# Substitutions in a nanobody against an Acidipila PDZ protein

The nanobody covers a patch of strands and flanking loops on a PDZ domain-containing protein from Acidipila sp. EB88. The strands expose nonpolar side chains, bordered by small polar residues and arginines. Every structure and change in binding described here is a computed prediction rather than a measurement.

Target sequence: MAEFFGVHTRGGLLVTVVNAGSPAANAGLAAGDVIVRASNRPVNSRSALAHAIRIGKGDAIPLAVLRDHREFILTLLPEKRKKF

Starting nanobody: QVQLVESGGGLVQAGGSLRLSCAASGYTSSIDWMGWYRQAPGKERELVAGIDLNIDVTYYADSVKGRFTISRDNAKNTVYLQMNSLKPEDTAVYYCAAQDARRRFKLYWGQGTQVTVSS

Folding the sequences together gives this model.
């Protein structure tokens, strides 16, 4: 579970719902965002994102996100067990 | 407006080292992320290393882990990329990028600096 719902699109993974208190919410992801990359891996499905999270082994993952026609980076911390 | 100036690129033999610098100037108070991208001929731009300046968390592409280190000088809004054990496949134009979180989400880009690694 990536703590949000999203749908596959040609341009990426469209975020439809972000659960309060989730790693996605803490990273600043919002409904309407399109995730286009995770770590350098193109993302167009929840399974592609889940794969990028698994190979990151709990490390922070930079998400490339489109919002308001602009691409920017959000830092996803997949598990909240680790402090800085 | 944010301006980014890269320096430190050049020609180096395989196994060598280079240190890239990226200095941010202008309206820099709300920069929350900086990173290094690279683009080799015929390839897509890729994120090499990044740092979240709010939580001090770093990222490295698998191809550079253990060889490259991103660091910062917060007082000068400067990030560095220490590149060790360079390989010919590291040859690319390296671009600095910075993100301003306060006004509108936007990536700013430097002009790029060429890194060429000969065998």
């Amino acid at each position: 579970m990536a703590e949000f719902f999203g749908v596959h699109t040609r341009g990426g993974l469209l975020v439809t719902v972000v659960n309060a208190g989730s790693p996605a919410a803490n990273a600043g992801l919002a409904a309407g965002d399109v995730i286009v990359r995770a770590s350098n891996r193109p993302v167009n499905s929840r399974s592609a994102l889940a794969h990028a999270i698994r190979i990151g082994k709990g490390d922070a993952i930079p998400l490339a996100v489109l919002r308001d026609h602009r691409e920017f980076i959000l830092t996803l911390l997949p598990e909240k067990r680790k402090k800085f | 407006q944010v301006q980014l100036v890269e320096s430190g690129g050049g020609l180096v033999q395989a196994g060598g080292s280079l240190r890239l610098s990226c200095a941010a100037s202008g309206y820099t108070s709300s920069i929350d992320w900086m990173g290094w991208y690279r683009q080799a001929p015929g390839k897509e731009r890729e994120l090499v290393a990044g740092i979240d300046l709010n939580i001090d968390v770093t990222y490295y592409a698998d191809s550079v882990k253990g060889r490259f280190t991103i660091s910062r000088d917060n007082a000068k809004n400067t990030v560095y990329l220490q590149m060790n054990s360079l390989k010919p496949e590291d040859t690319a134009v390296y671009y600095c990028a910075a993100q301003d979180a306060r006004r509108r989400f936007k990536l700013y880009w430097g002009q790029g600096t060429q890194v060429t690694v000969s065998s």

Numbering is sequential along each chain. In the starting baseline, binder W33 rests on target I73, while framework L47 meets target N40 and P62. In CDR2, D52 hydrogen-bonds to target T75, and Y59 lies against target S39 and P62. In CDR3, Q99 hydrogen-bonds to the backbone of target I73, R104 sits by target R70, and F105 covers target F72.

## Q99->E/F105->S

The Q99->E/F105->S variant is predicted to bind much more weakly. It has no reliable pose, so its contacts are unknown. Both original side chains lie against target F72, and replacing them with an acid and a small polar group plausibly suits that ring poorly.

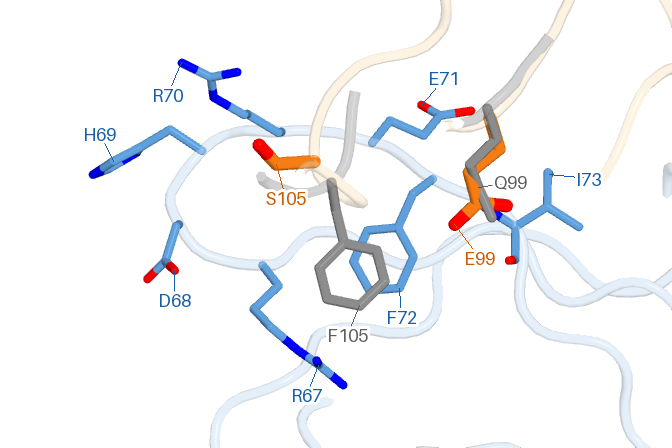
Q99->E/F105->S overlaid on the earlier pose near target R70, F72 and I73, with old side chains gray, new ones orange and target residues blue. Only one of the repeated predictions is pictured each time, with dashes for its possible hydrogen bonds; the text follows the consensus of the predictions, so the two can differ.

## Y59->W/F105->P

With Y59->W/F105->P, predicted binding is tighter, and this becomes the baseline. Binder W59 keeps the tyrosine's contacts, reaches target N40 with its larger ring and hydrogen-bonds to target S39. Binder P105 touches target R67 and R70 as well as F72.

Proline may also reshape CDR3, since binder R104 trades its proximity to the like-charged target R70 for target F72 and L74, and binder L107 gains target F72. Either substitution could account for the gain.

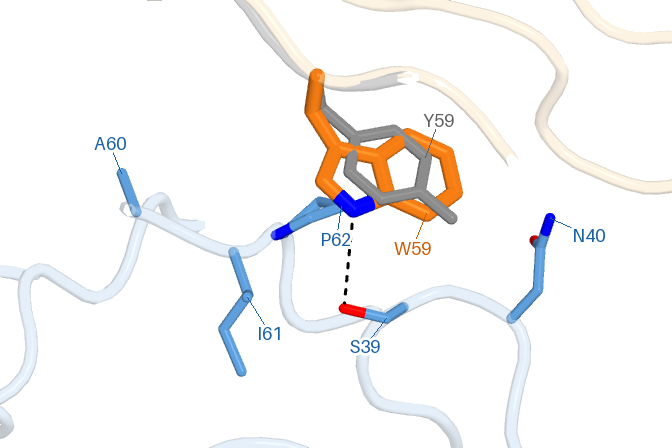
Y59->W beside target S39, N40 and P62.

## D52->F/I55->L

D52->F/I55->L is predicted to bind far more weakly, and its placement is uncertain. Binder I55 only grazes target T75, whereas D52 hydrogen-bonds to it. Phenylalanine cannot supply that bond, making it the likelier cause.

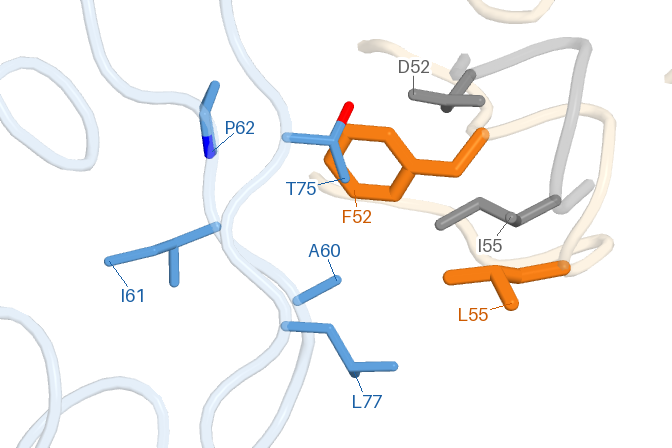
D52->F/I55->L near target A60, P62, T75 and L77.

## P105->T/L107->W

Predicted binding weakens with P105->T/L107->W. Binder W107 keeps target F72, adds I73 and hydrogen-bonds to the backbone of target E71, while binder T105 loses target R67. The added contacts apparently fail to offset the loss of proline or the cost of fitting a bulky ring.

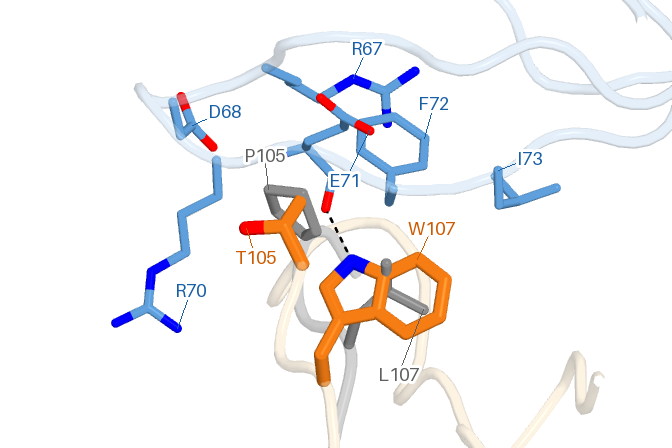
P105->T/L107->W among target R67, E71, F72 and I73.

## P105->K/L107->I

P105->K/L107->I is predicted to bind about as tightly as the baseline, which stays. Both new side chains touch target F72, but position 105 loses target R67 and R70. Binder R104 leaves target F72 and L74 and gains a backbone hydrogen bond with target R70, bringing like charges together. These changes may roughly cancel.

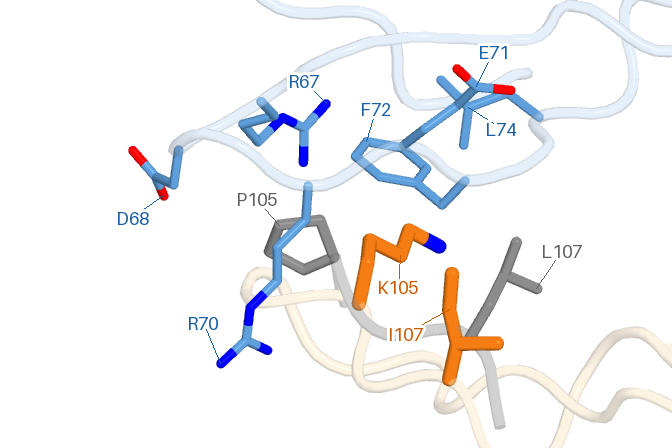
P105->K/L107->I near target R67, R70, F72 and L74.

## D52->N/P105->E

D52->N/P105->E leaves predicted binding essentially unchanged and is not adopted. Binder N52, similar in shape to aspartate, preserves the hydrogen bond to target T75. Binder E105 retains target R70 and F72, but loses R67 and approaches the negative target D68. A benefit at one position could mask a cost at the other.

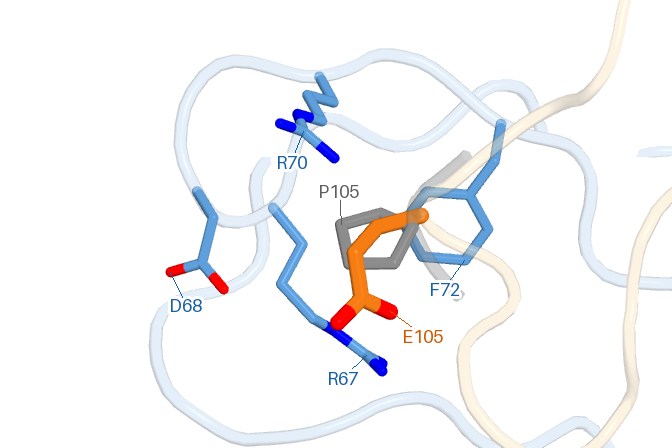
P105->E beside target R67, D68, R70 and F72.

## V57->L/P105->D

The V57->L/P105->D variant is expected to bind much more weakly, and no dependable pose emerges. Leucine may crowd target A60, where valine fits. Aspartate may be repelled by target D68 while offering less nonpolar surface than glutamate. Both explanations are conjecture.

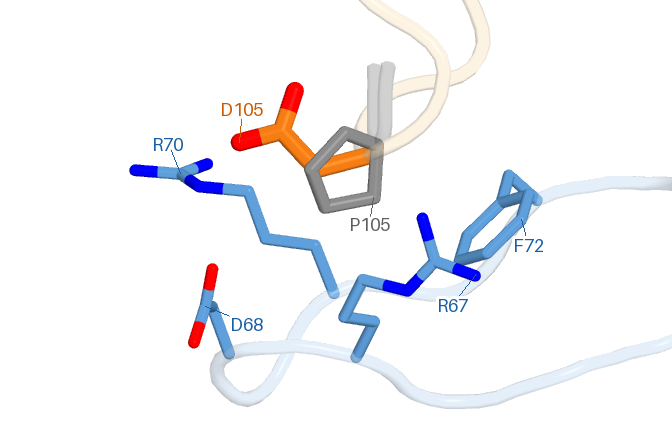
P105->D with target R67, D68, R70 and F72.

## W33->F/D52->F

Modelled binding is far weaker with W33->F/D52->F. Binder F33 still meets target I73, and binder F52 spreads over target P62, I73 and T75, but the hydrogen bond to T75 disappears. So do the bond from binder W59 to target S39 and the packing of binder R104. Extra nonpolar contact seems a poor exchange for these interactions.

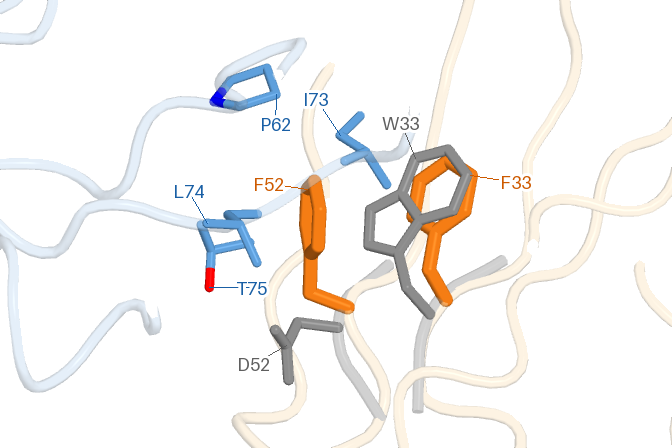
W33->F/D52->F against target P62, I73 and T75.

## D52->N/R104->L

D52->N/R104->L is predicted to bind more tightly, and both substitutions enter the baseline. Binder N52 maintains the hydrogen bond to target T75. Binder L104 lies against target R70, whereas the arginine touches target F72 and L74. Removing a positive charge near the target's arginines may help, though its effect is not separated from that of the asparagine.

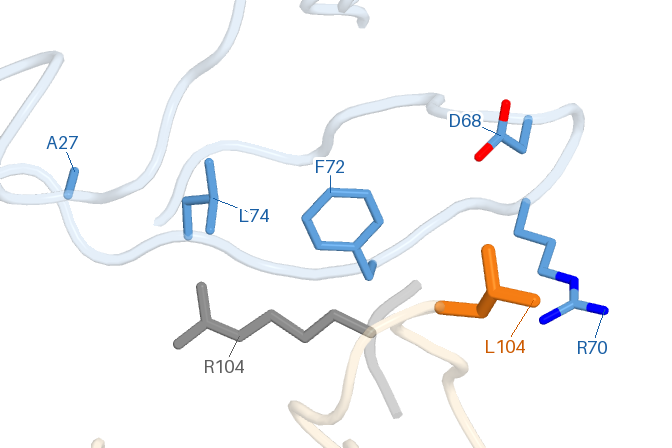
R104->L near target R70, F72 and L74.

## I55->L/L107->S

Predicted binding tightens with I55->L/L107->S, giving a new baseline. Binder position 55 shifts from target L77 to T75, where leucine may shelter the neighbouring hydrogen bond. Binder L107 by now only brushes target E71, and serine just skims target E71 and F72, so little packing is sacrificed. The contacts do not show which substitution matters more.

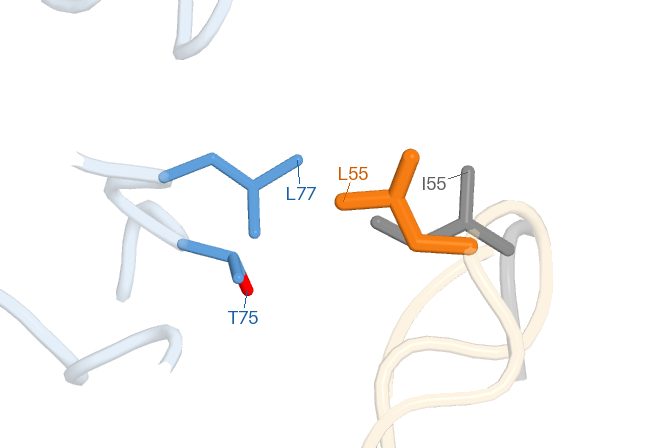
I55->L beside target T75 and L77.

## N52->D/W59->Y

N52->D/W59->Y restores two starting residues and is predicted to bind much more weakly. Binder D52 still bonds to target T75, but Y59 loses both the contact with target N40 and the hydrogen bond to target S39. This points toward tryptophan's importance, although the restored negative charge may also cost something.

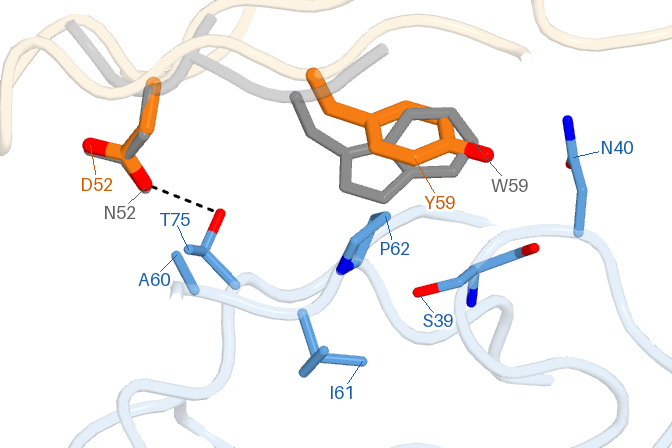
N52->D/W59->Y near target S39, N40, P62 and T75.

## N52->G/L55->A

With N52->G/L55->A, the nanobody is expected to bind far more weakly. Neither small residue keeps a consistent contact, so target T75 loses their hydrogen bond and packing. Binder V57 also leaves target A60, and binder P105 leaves target R67 and R70, suggesting that the loosening spreads beyond CDR2.

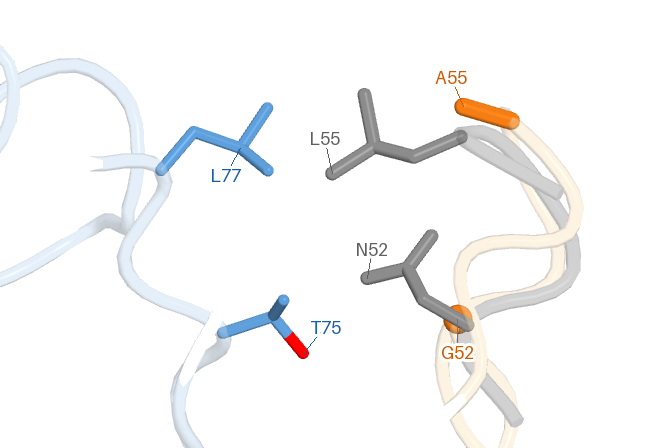
N52->G/L55->A with target T75 and L77.

## L55->V/Q99->G

L55->V/Q99->G is predicted to bind much more weakly and cannot be placed with confidence. Glycine removes the side chain that lies on target F72 and bonds to the backbone of target I73, and it may make CDR3 more flexible. Valine may also fall short of target T75.

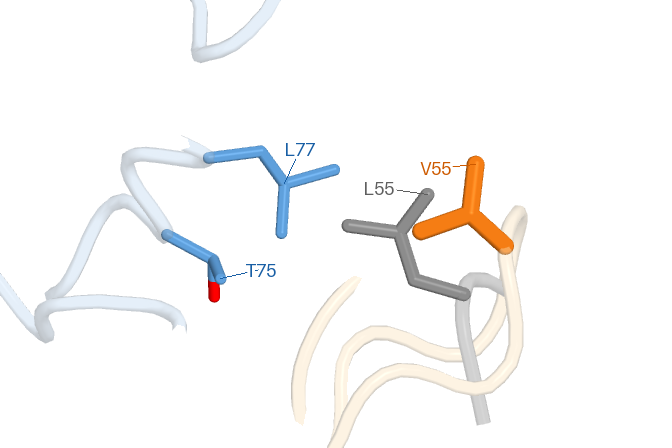
L55->V beside target T75 and L77.

## L55->I/W59->I

Computed binding weakens sharply with L55->I/W59->I. Binder I59 retains target N40 and P62 but loses S39, having no side-chain donor for the hydrogen bond. Binder I55 makes only glancing contacts. Packing also disappears between binder L47 and target P62, and between binder N52 and target T75, so the whole region probably fits less closely.

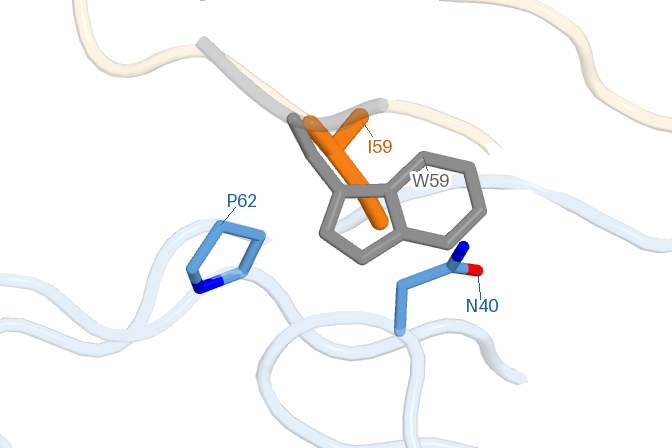
W59->I near target N40 and P62, with the old binder overlaid on the new pose.

## N52->T/V57->P

N52->T/V57->P is predicted to bind far more weakly, with no trustworthy pose. Threonine can hydrogen-bond but may not reach target T75 as asparagine does. Proline could distort the binder's backbone where valine meets target A60.

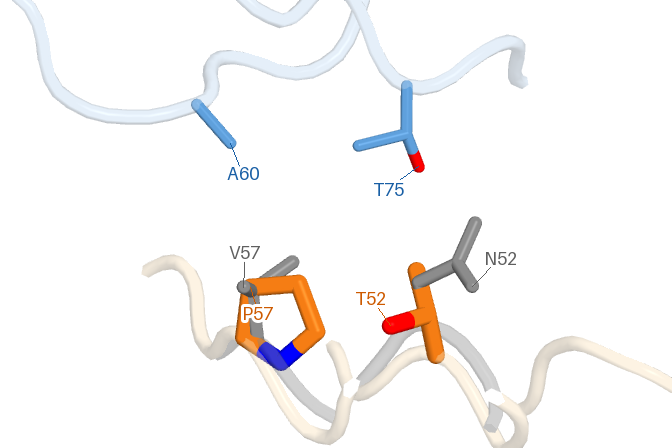
N52->T/V57->P overlaid on the earlier pose near target A60 and T75.

## L104->Q/P105->L

The L104->Q/P105->L variant is expected to bind more weakly. In the current baseline, both original residues lie on target F72. Binder Q104 finds no stable partner, and L105 exchanges proline's packing for a backbone hydrogen bond with target R70. Binder A101 gains target R67 and F72, apparently without making up the loss.

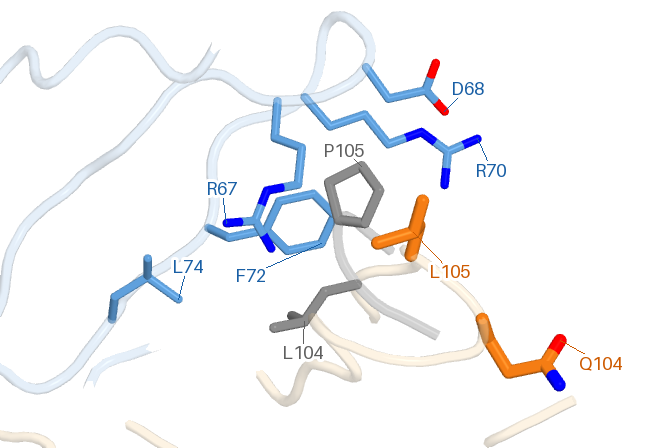
L104->Q/P105->L among target R67, R70, F72 and L74.

## V57->I/P105->N

Predicted binding is weaker with V57->I/P105->N. Binder I57 keeps target A60 and adds L77, but binder L55 leaves target T75 and binder W59 loses its bond to target S39. The larger side chain may displace its neighbours. Meanwhile, binder N105 keeps only target F72 among proline's partners.

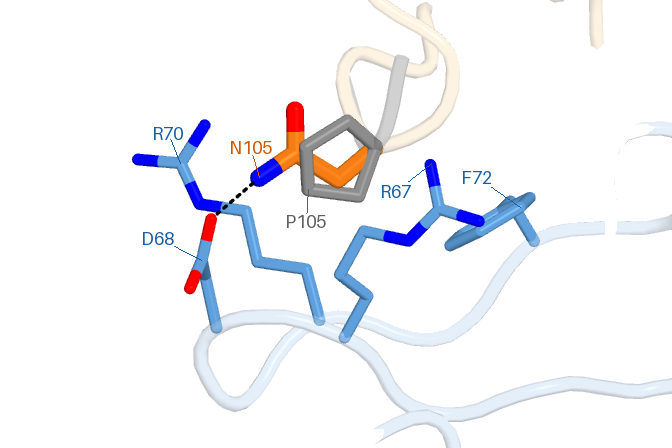
P105->N beside target R67, D68, R70 and F72.

## The resulting design

The best design carries D52->N/I55->L/Y59->W/R104->L/F105->P/L107->S. It is predicted to bind much more tightly than the starting nanobody, with a confidently modelled interface.

Final sequence: QVQLVESGGGLVQAGGSLRLSCAASGYTSSIDWMGWYRQAPGKERELVAGINLNLDVTWYADSVKGRFTISRDNAKNTVYLQMNSLKPEDTAVYYCAAQDARRLPKSYWGQGTQVTVSS

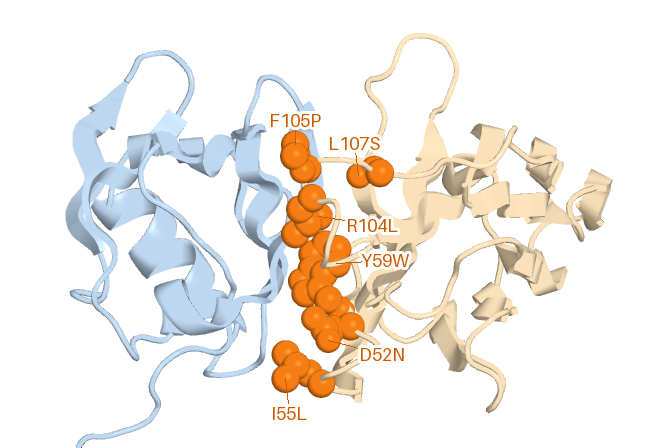
The final complex, with the target pale blue, the binder pale orange and side chains that differ from the start as orange spheres.

## What this target wants from a binder

The predictions favor nonpolar packing along the target's strands, secured by specific hydrogen bonds. In CDR2, they favor tryptophan at 59 across target S39, N40 and P62, and asparagine at 52 bonded to target T75, a bond aspartate also makes. Modest aliphatic side chains complete the fit, with leucine at 55 on target T75 and valine at 57 on target A60.

In CDR3, they favor glutamine at 99 reaching the backbone of target I73, leucine at 104 on target F72, and proline at 105 against target R67, R70 and F72. Binder position 107 can be small and polar. Supporting contacts come from binder W33 on target I73, binder L47 at target N40 and P62, and a salt bridge from binder D62 to target R41.

Because the substitutions come in pairs, individual preferences remain inferences. The predictions argue against phenylalanine, glycine or threonine at binder position 52, against replacing binder V57, W59 or Q99, and against adding bulk at the expense of the hydrogen bonds to target S39 and T75.